The target was an SMI1/KNR4 family protein from Morganellaceae.

Target sequence: MENKMNTIIIDSDLPLNEFDISQIRAMVNYLIPTEYIDFIKKYNGGVPEPDSFNIQKINDASTINRFLGVKKEKNQNSDIFYFFKVYKNRIPSGYLPIGYDIGGNLILIKLGNDDAKVFFWDHELEADEGEEPTLENIYYLADSINDFLSSLFLIEI

Starting binder sequence: MDEERAERMEELLEEIEKNIDLFVIYSLIILQLMKKNPRFKSKFGERFFQLRKEYREKQKEEEKQ

Predicted complex (target, then binder):
Amino acid sequence: MENKMNTIIIDSDLPLNEFDISQIRAMVNYLIPTEYIDFIKKYNGGVPEPDSFNIQKINDASTINRFLGVKKEKNQNSDIFYFFKVYKNRIPSGYLPIGYDIGGNLILIKLGNDDAKVFFWDHELEADEGEEPTLENIYYLADSINDFLSSLFLIEI
Amino acid sequence: MDEERAERMEELLEEIEKNIDLFVIYSLIILQLMKKNPRFKSKFGERFFQLRKEYREKQKEEEKQ
């Protein structure tokens, strides 16, 4: 059952400062979309409500655990720098992890252009160790972060 | 409480195994239950995530056709 409502983000960390933004830009060799910079400045991580999304190409769906942010304490579970370090050689170049689902799959944005197209990365179909990551386990979700958030829906239990 | 939730989880997994047309809806319900009670990952999580993997592999094969 789909429940269309305005999406809110809860449980965000303290707002980013200019040093944090500079470190995010320095982390990658690609243009970071303005929309993502605006998004993470507004919500330094957090949990969307509603939290479910469709993966239309494969007739599937999932539930977001949370969006990543800059963690200034020893909590690495949702830290954007830690996720990039762990996954950078496991995802194709030009993508940035910005969140994860309940099953440990990633929500990515495409870098290099100013549109923040959003993608799903299926960790179960990841390339074998030692092989180059491919696009075979990456599925389009939305044309922008705002479109992605607007598409989220609630499954009531 | 926890026993009641475990019983409901097992029932949902059995329905998914019997009716792949409903897999997506029931999988979202199970994900919500896991989000609210992370302890479910220990007993039923492996079975559930294996079923999700098999579903996605089948969908990917069908998408190629």

All structures and binding effects below were predicted computationally, and none was measured.

## Mutant 1

Binder substitutions K35→P and E57→N ranked far below the starting design, which remained the running best. In helix 2, K35 had formed a salt bridge with target D51 and a hydrogen bond to the I64 backbone, whereas E57 only grazed target L125. The mutant had no reliable pose, plausibly because proline both removes the charge and disrupts helices.

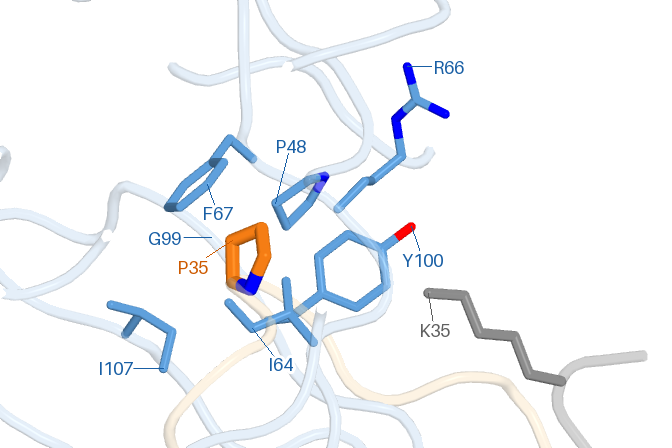
K35→P overlaid on the earlier pose near target I64 and R66, with the old side chain gray, the new one orange and target residues blue. Throughout, dashed lines are the polar contacts of just the one model drawn; the text goes by what most predictions agree on, which may be fewer bonds.

## Mutant 2

With V24→E, K36→A and R56→Q, the modelled interface deteriorated sharply. V24 had rested against target D60, K36 against I157, and R56 had paired with D60 and D122. Adding an acid beside D60 while removing a countercharge may explain why no dependable pose emerged.

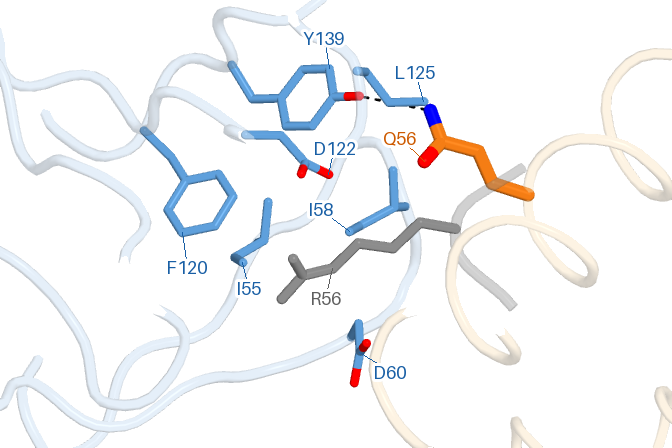
R56→Q near target I58, D60 and D122.

## Mutant 3

R52→N and Y55→S, both in helix 3, were predicted to destabilize the complex severely. R52 had engaged target S62 and D101, and Y55 had hydrogen-bonded to the target's N59 backbone. The shorter replacements probably could not reach these partners, although their placement was uncertain.

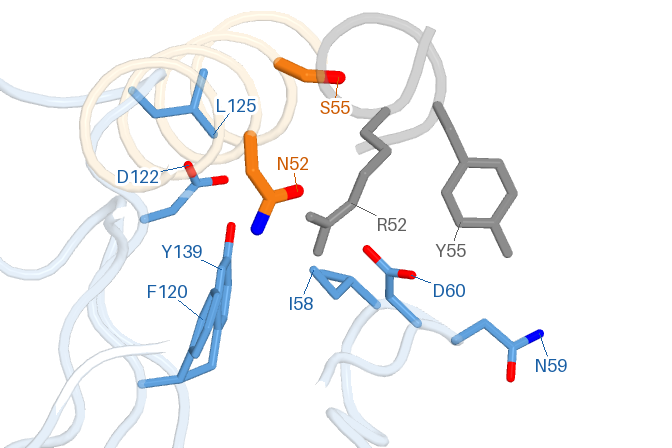
R52→N and Y55→S overlaid on the earlier pose near target N59, D60 and D122.

## Mutant 4

L31→Q and Q32→K ranked far higher, and this mutant became the running best. L31 had only made packing contacts with target S62, T63 and I102. Glutamine kept these and added hydrogen bonds to S62 and T63, including the T63 backbone. Lysine turned a hydrogen bond with target D51 into a salt bridge, though contact with I157 lapsed. Both helix 2 substitutions seemed to suit this polar surface, and their contributions were not separated.

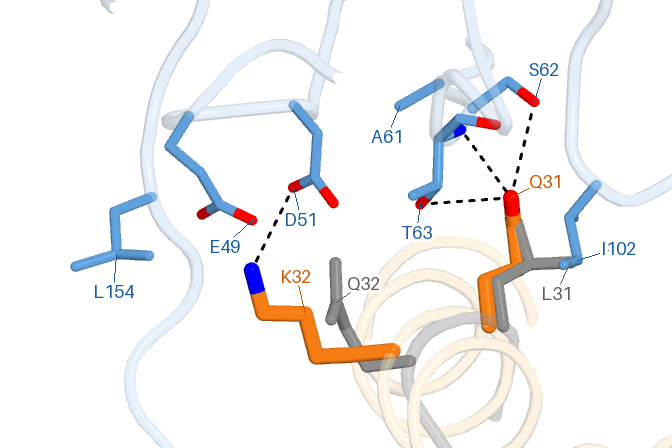
L31→Q and Q32→K near target D51, S62 and T63.

## Mutant 5

The combination of V24→E and R56→L greatly underperformed in silico. V24 had been brushing target N59, while R56 had formed salt bridges with D60 and D122. No trustworthy pose was found. As in mutant 2, the binder became more negative opposite an acidic patch, a possible cause.

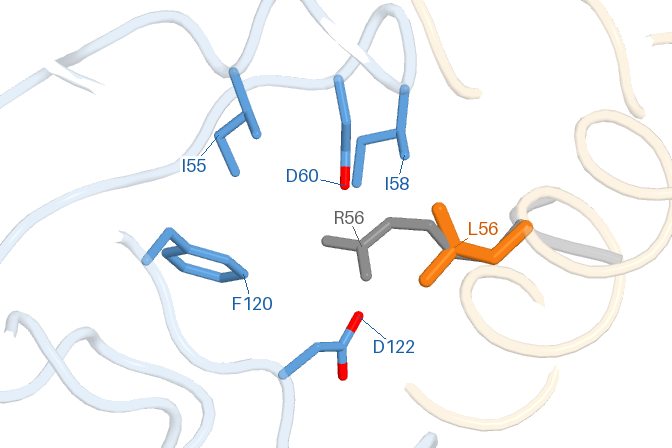
R56→L near target I58, D60 and D122.

## Mutant 6

R5→L and K53→R left the ranking essentially unchanged and were not retained. Position 5, in helix 1, made no lasting target contact with either side chain. Arginine at 53 converted a glancing contact with target E124 into a salt bridge, but this brought no evident net benefit.

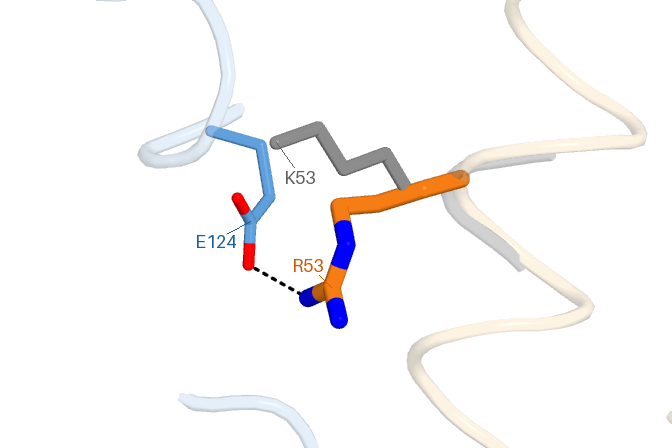
K53→R beside target E124.

## Mutant 7

A mutant carrying S27→N and K60→A was predicted to bind much more weakly. S27 had lacked a stable partner, and K60 had only skimmed target L125 and Y139. These sparse contacts did not explain the loss of a credible pose.

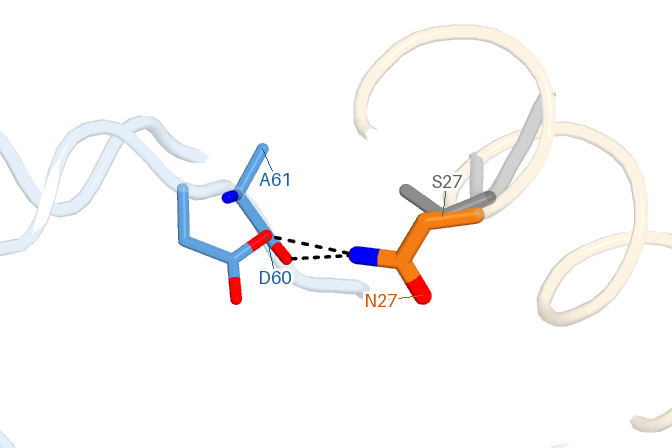
S27→N near target D60 and A61.

## Mutant 8

Together, L28→Y, F49→M and K53→Y ranked far lower. L28 had nestled among target S52, A61, S62, F153 and I155, F49 had covered I102 and G103, and K53 had scarcely reached E124. The mutant could not be placed reliably. Tyrosine may have crowded the leucine's site, or methionine may have replaced the flat ring poorly.

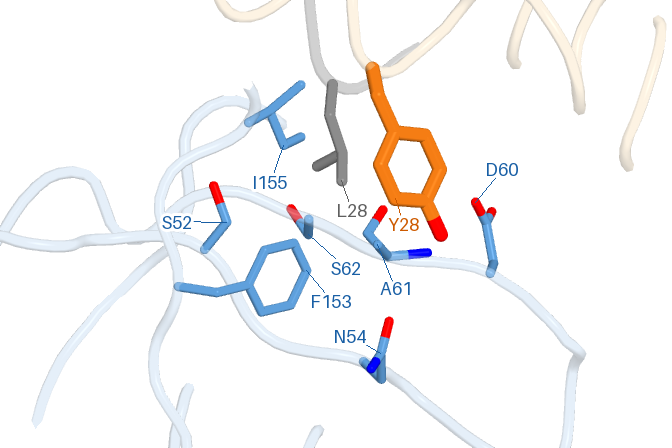
L28→Y near target A61, F153 and I155.

## Mutant 9

With F23→Y, S27→N and R56→L, the modelled interface improved greatly, giving a new running best. F23 had hardly met target D60, but tyrosine leaned against it and donated a hydrogen bond. The previously unengaged position 27 now hydrogen-bonded to D60 and the A61 backbone. L56 kept contact with target I58 but gave up the salt bridges to D60 and D122, while binder R52 shifted from D101 to D122.

The new bonds may have compensated for the lost arginine, although no substitution was isolated. S27→N and R56→L had each appeared in a much poorer mutant, so their effects evidently depended on the accompanying changes.

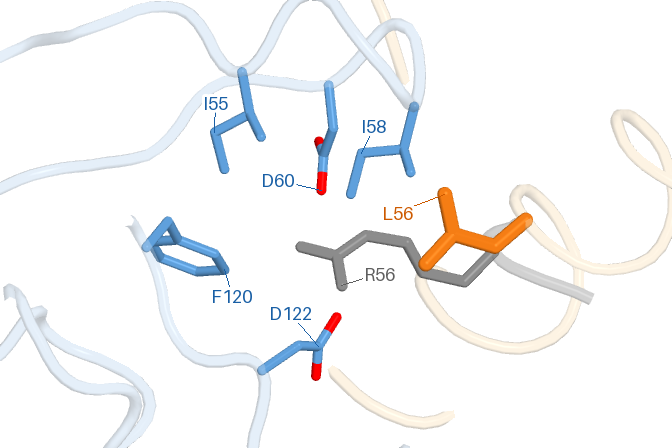
R56→L near target I58, D60 and D122.

## Mutant 10

L28→E, I29→N and K32→P were predicted to destabilize the complex strongly. These helix 2 positions had contacted the target's hydrophobic F153, I155 and I157, and K32 had also paired with D51. Polar replacements and a mid-helix proline probably undermined that surface, and no convincing pose remained.

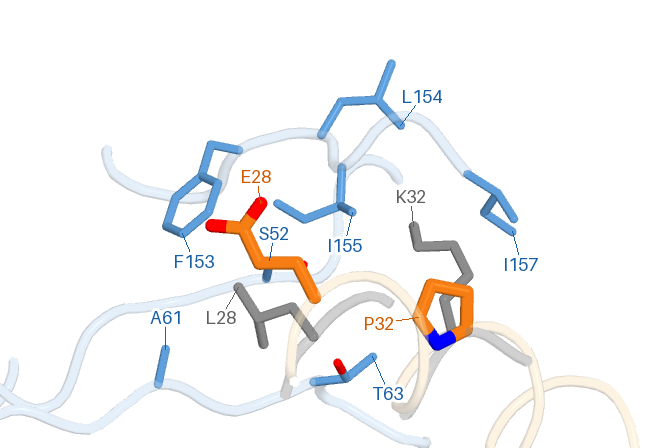
L28→E and K32→P overlaid on the earlier pose near target F153, I155 and I157.

## Mutant 11

Y26→H and F49→Q performed about as well in silico as the running best, which was kept. Neither residue at 26 engaged the target consistently. Glutamine at 49 exchanged the ring's packing on target I102 and G103 for a hydrogen bond to the G103 backbone, suggesting that an aromatic residue was optional there.

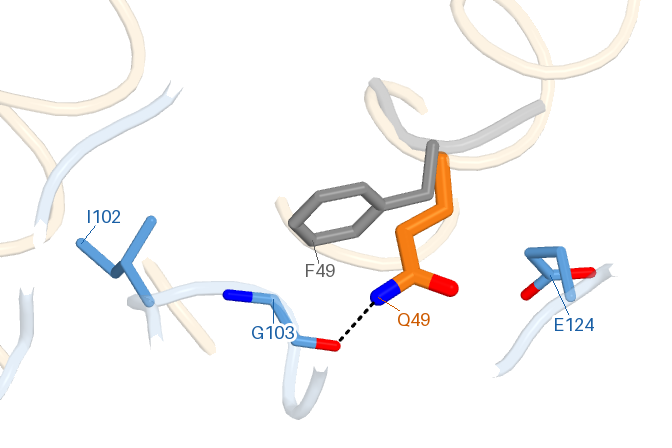
F49→Q near target I102 and G103.

## Mutant 12

Predicted binding was much weaker with R8→E and K32→Y. R8, in helix 1, had touched target I157, while K32 had paired with D51 and lain along I155 and I157. The resulting pose was unreliable, perhaps because both substitutions removed positive charge near the target's acidic D51 and C-terminal end.

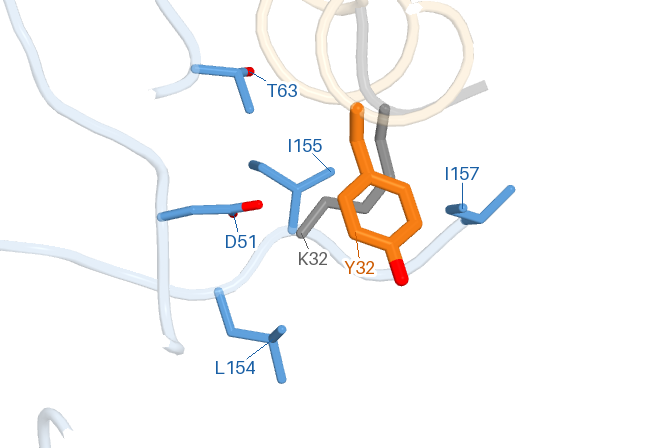
K32→Y overlaid on the earlier pose near target D51, I155 and I157.

## Mutant 13

N27→Y with Q59→H ranked lower and was set aside. Tyrosine rested on target D60 and A61 without the asparagine's hydrogen bonds, and histidine lost a marginal contact with target N59. Binder Q31 also traded its hydrogen bond to target S62 for one to the A61 backbone. The bulky ring may therefore have disturbed the neighbouring polar network.

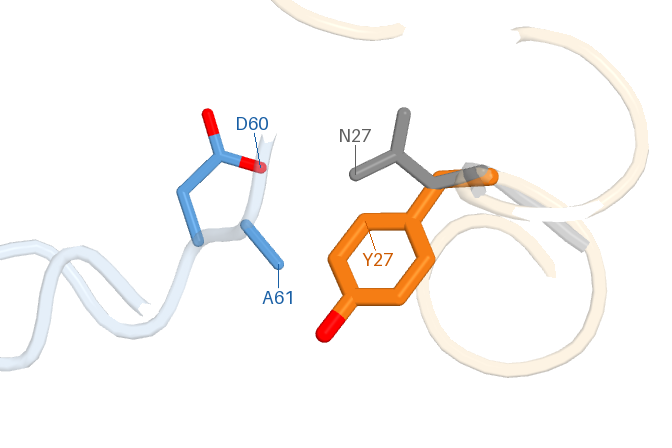
N27→Y beside target D60 and A61.

## Mutant 14

The modelled interface deteriorated drastically with R52→K and Y55→N, leaving no dependable pose. R52 had bridged target D60 and D122, and Y55 had hydrogen-bonded to target N59 and its backbone. Lysine preserved the charge, which suggested that arginine's branched head, tyrosine's reach, or both mattered.

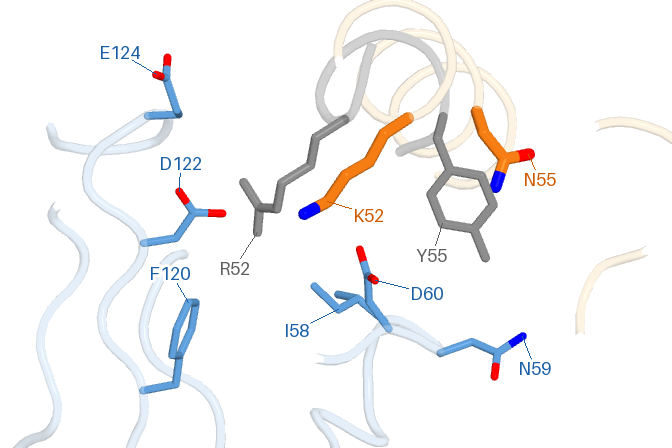
R52→K and Y55→N near target N59, D60 and D122.

## Mutant 15

L28→Y, K35→I and Q59→N underperformed by a wide margin in silico. L28 had contacted target F153 and I155, K35 had bonded to D51 and the I64 backbone, and Q59 had been peripheral. Crowding at 28 or loss of the lysine's amine could account for the uncertain pose.

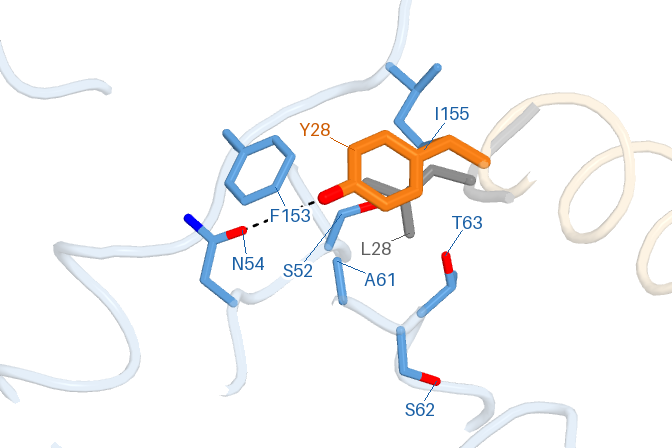
L28→Y near target S62, F153 and I155.

## Mutant 16

Q31→L and K32→Q, which restored the starting residues, ranked far lower. The reversion removed the groups that had hydrogen-bonded to target S62 and T63 and formed a salt bridge with D51, and no reliable pose survived. Consistent with mutant 4, the pair appeared important even with the later substitutions present.

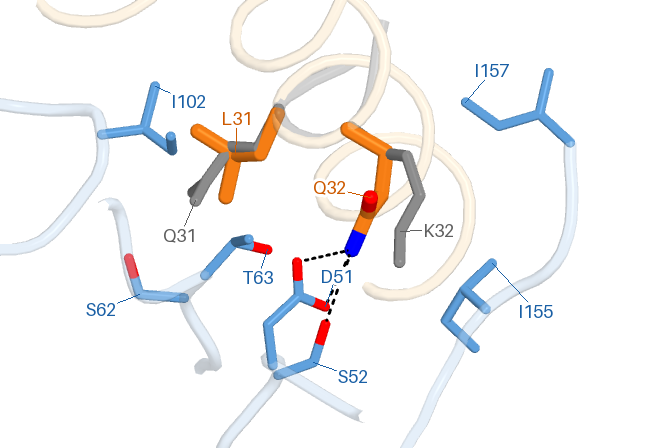
Q31→L and K32→Q near target D51, S62 and T63.

## Mutant 17

L28→K, K41→Y and R52→K were predicted to weaken binding greatly. L28 had occupied a largely hydrophobic site, K41 had hydrogen-bonded to the target's I102 backbone, and R52 had paired with D60 and D122. Burying a charge at 28 was one plausible cause, but without a credible pose the effects could not be disentangled.

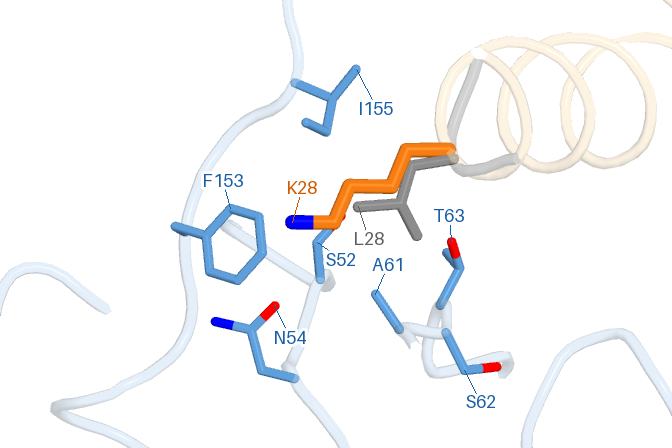
L28→K overlaid on the earlier pose near target A61, F153 and I155.

## Final design and target preferences

Mutant 9 was the best overall. It carried F23→Y, S27→N, L31→Q, Q32→K and R56→L, ranked far above the start, and had a confidently predicted interface.

Final binder sequence: MDEERAERMEELLEEIEKNIDLYVIYNLIIQKLMKKNPRFKSKFGERFFQLRKEYLEKQKEEEKQ

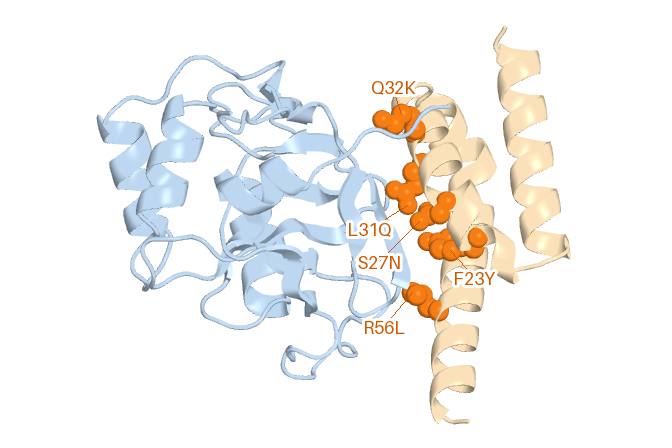
The final complex, with the target pale blue, the binder pale orange and substituted side chains as orange spheres.

The predictions favored hydrogen-bonding side chains along the target strand from N59 to T63, supplied by binder Y23, N27, Q31 and Y55. They also favored positive charge opposite its acids, with binder K32 and K35 at D51 and binder R52 between D60 and D122. Nonpolar packing came from binder L28 at target F153 and I155, I29 at I157, and L56 at I58. Binder position 49 accepted phenylalanine or glutamine, and an added salt bridge from position 53 offered no clear gain.

The poorer mutants argued against proline in helix 2, an acid at binder position 24, aromatic bulk at 27, bulky or charged residues at 28, loss of lysine at 32 or 35, and shortening 52 and 55 together. Because every mutant combined substitutions, these position-specific preferences remained inferences.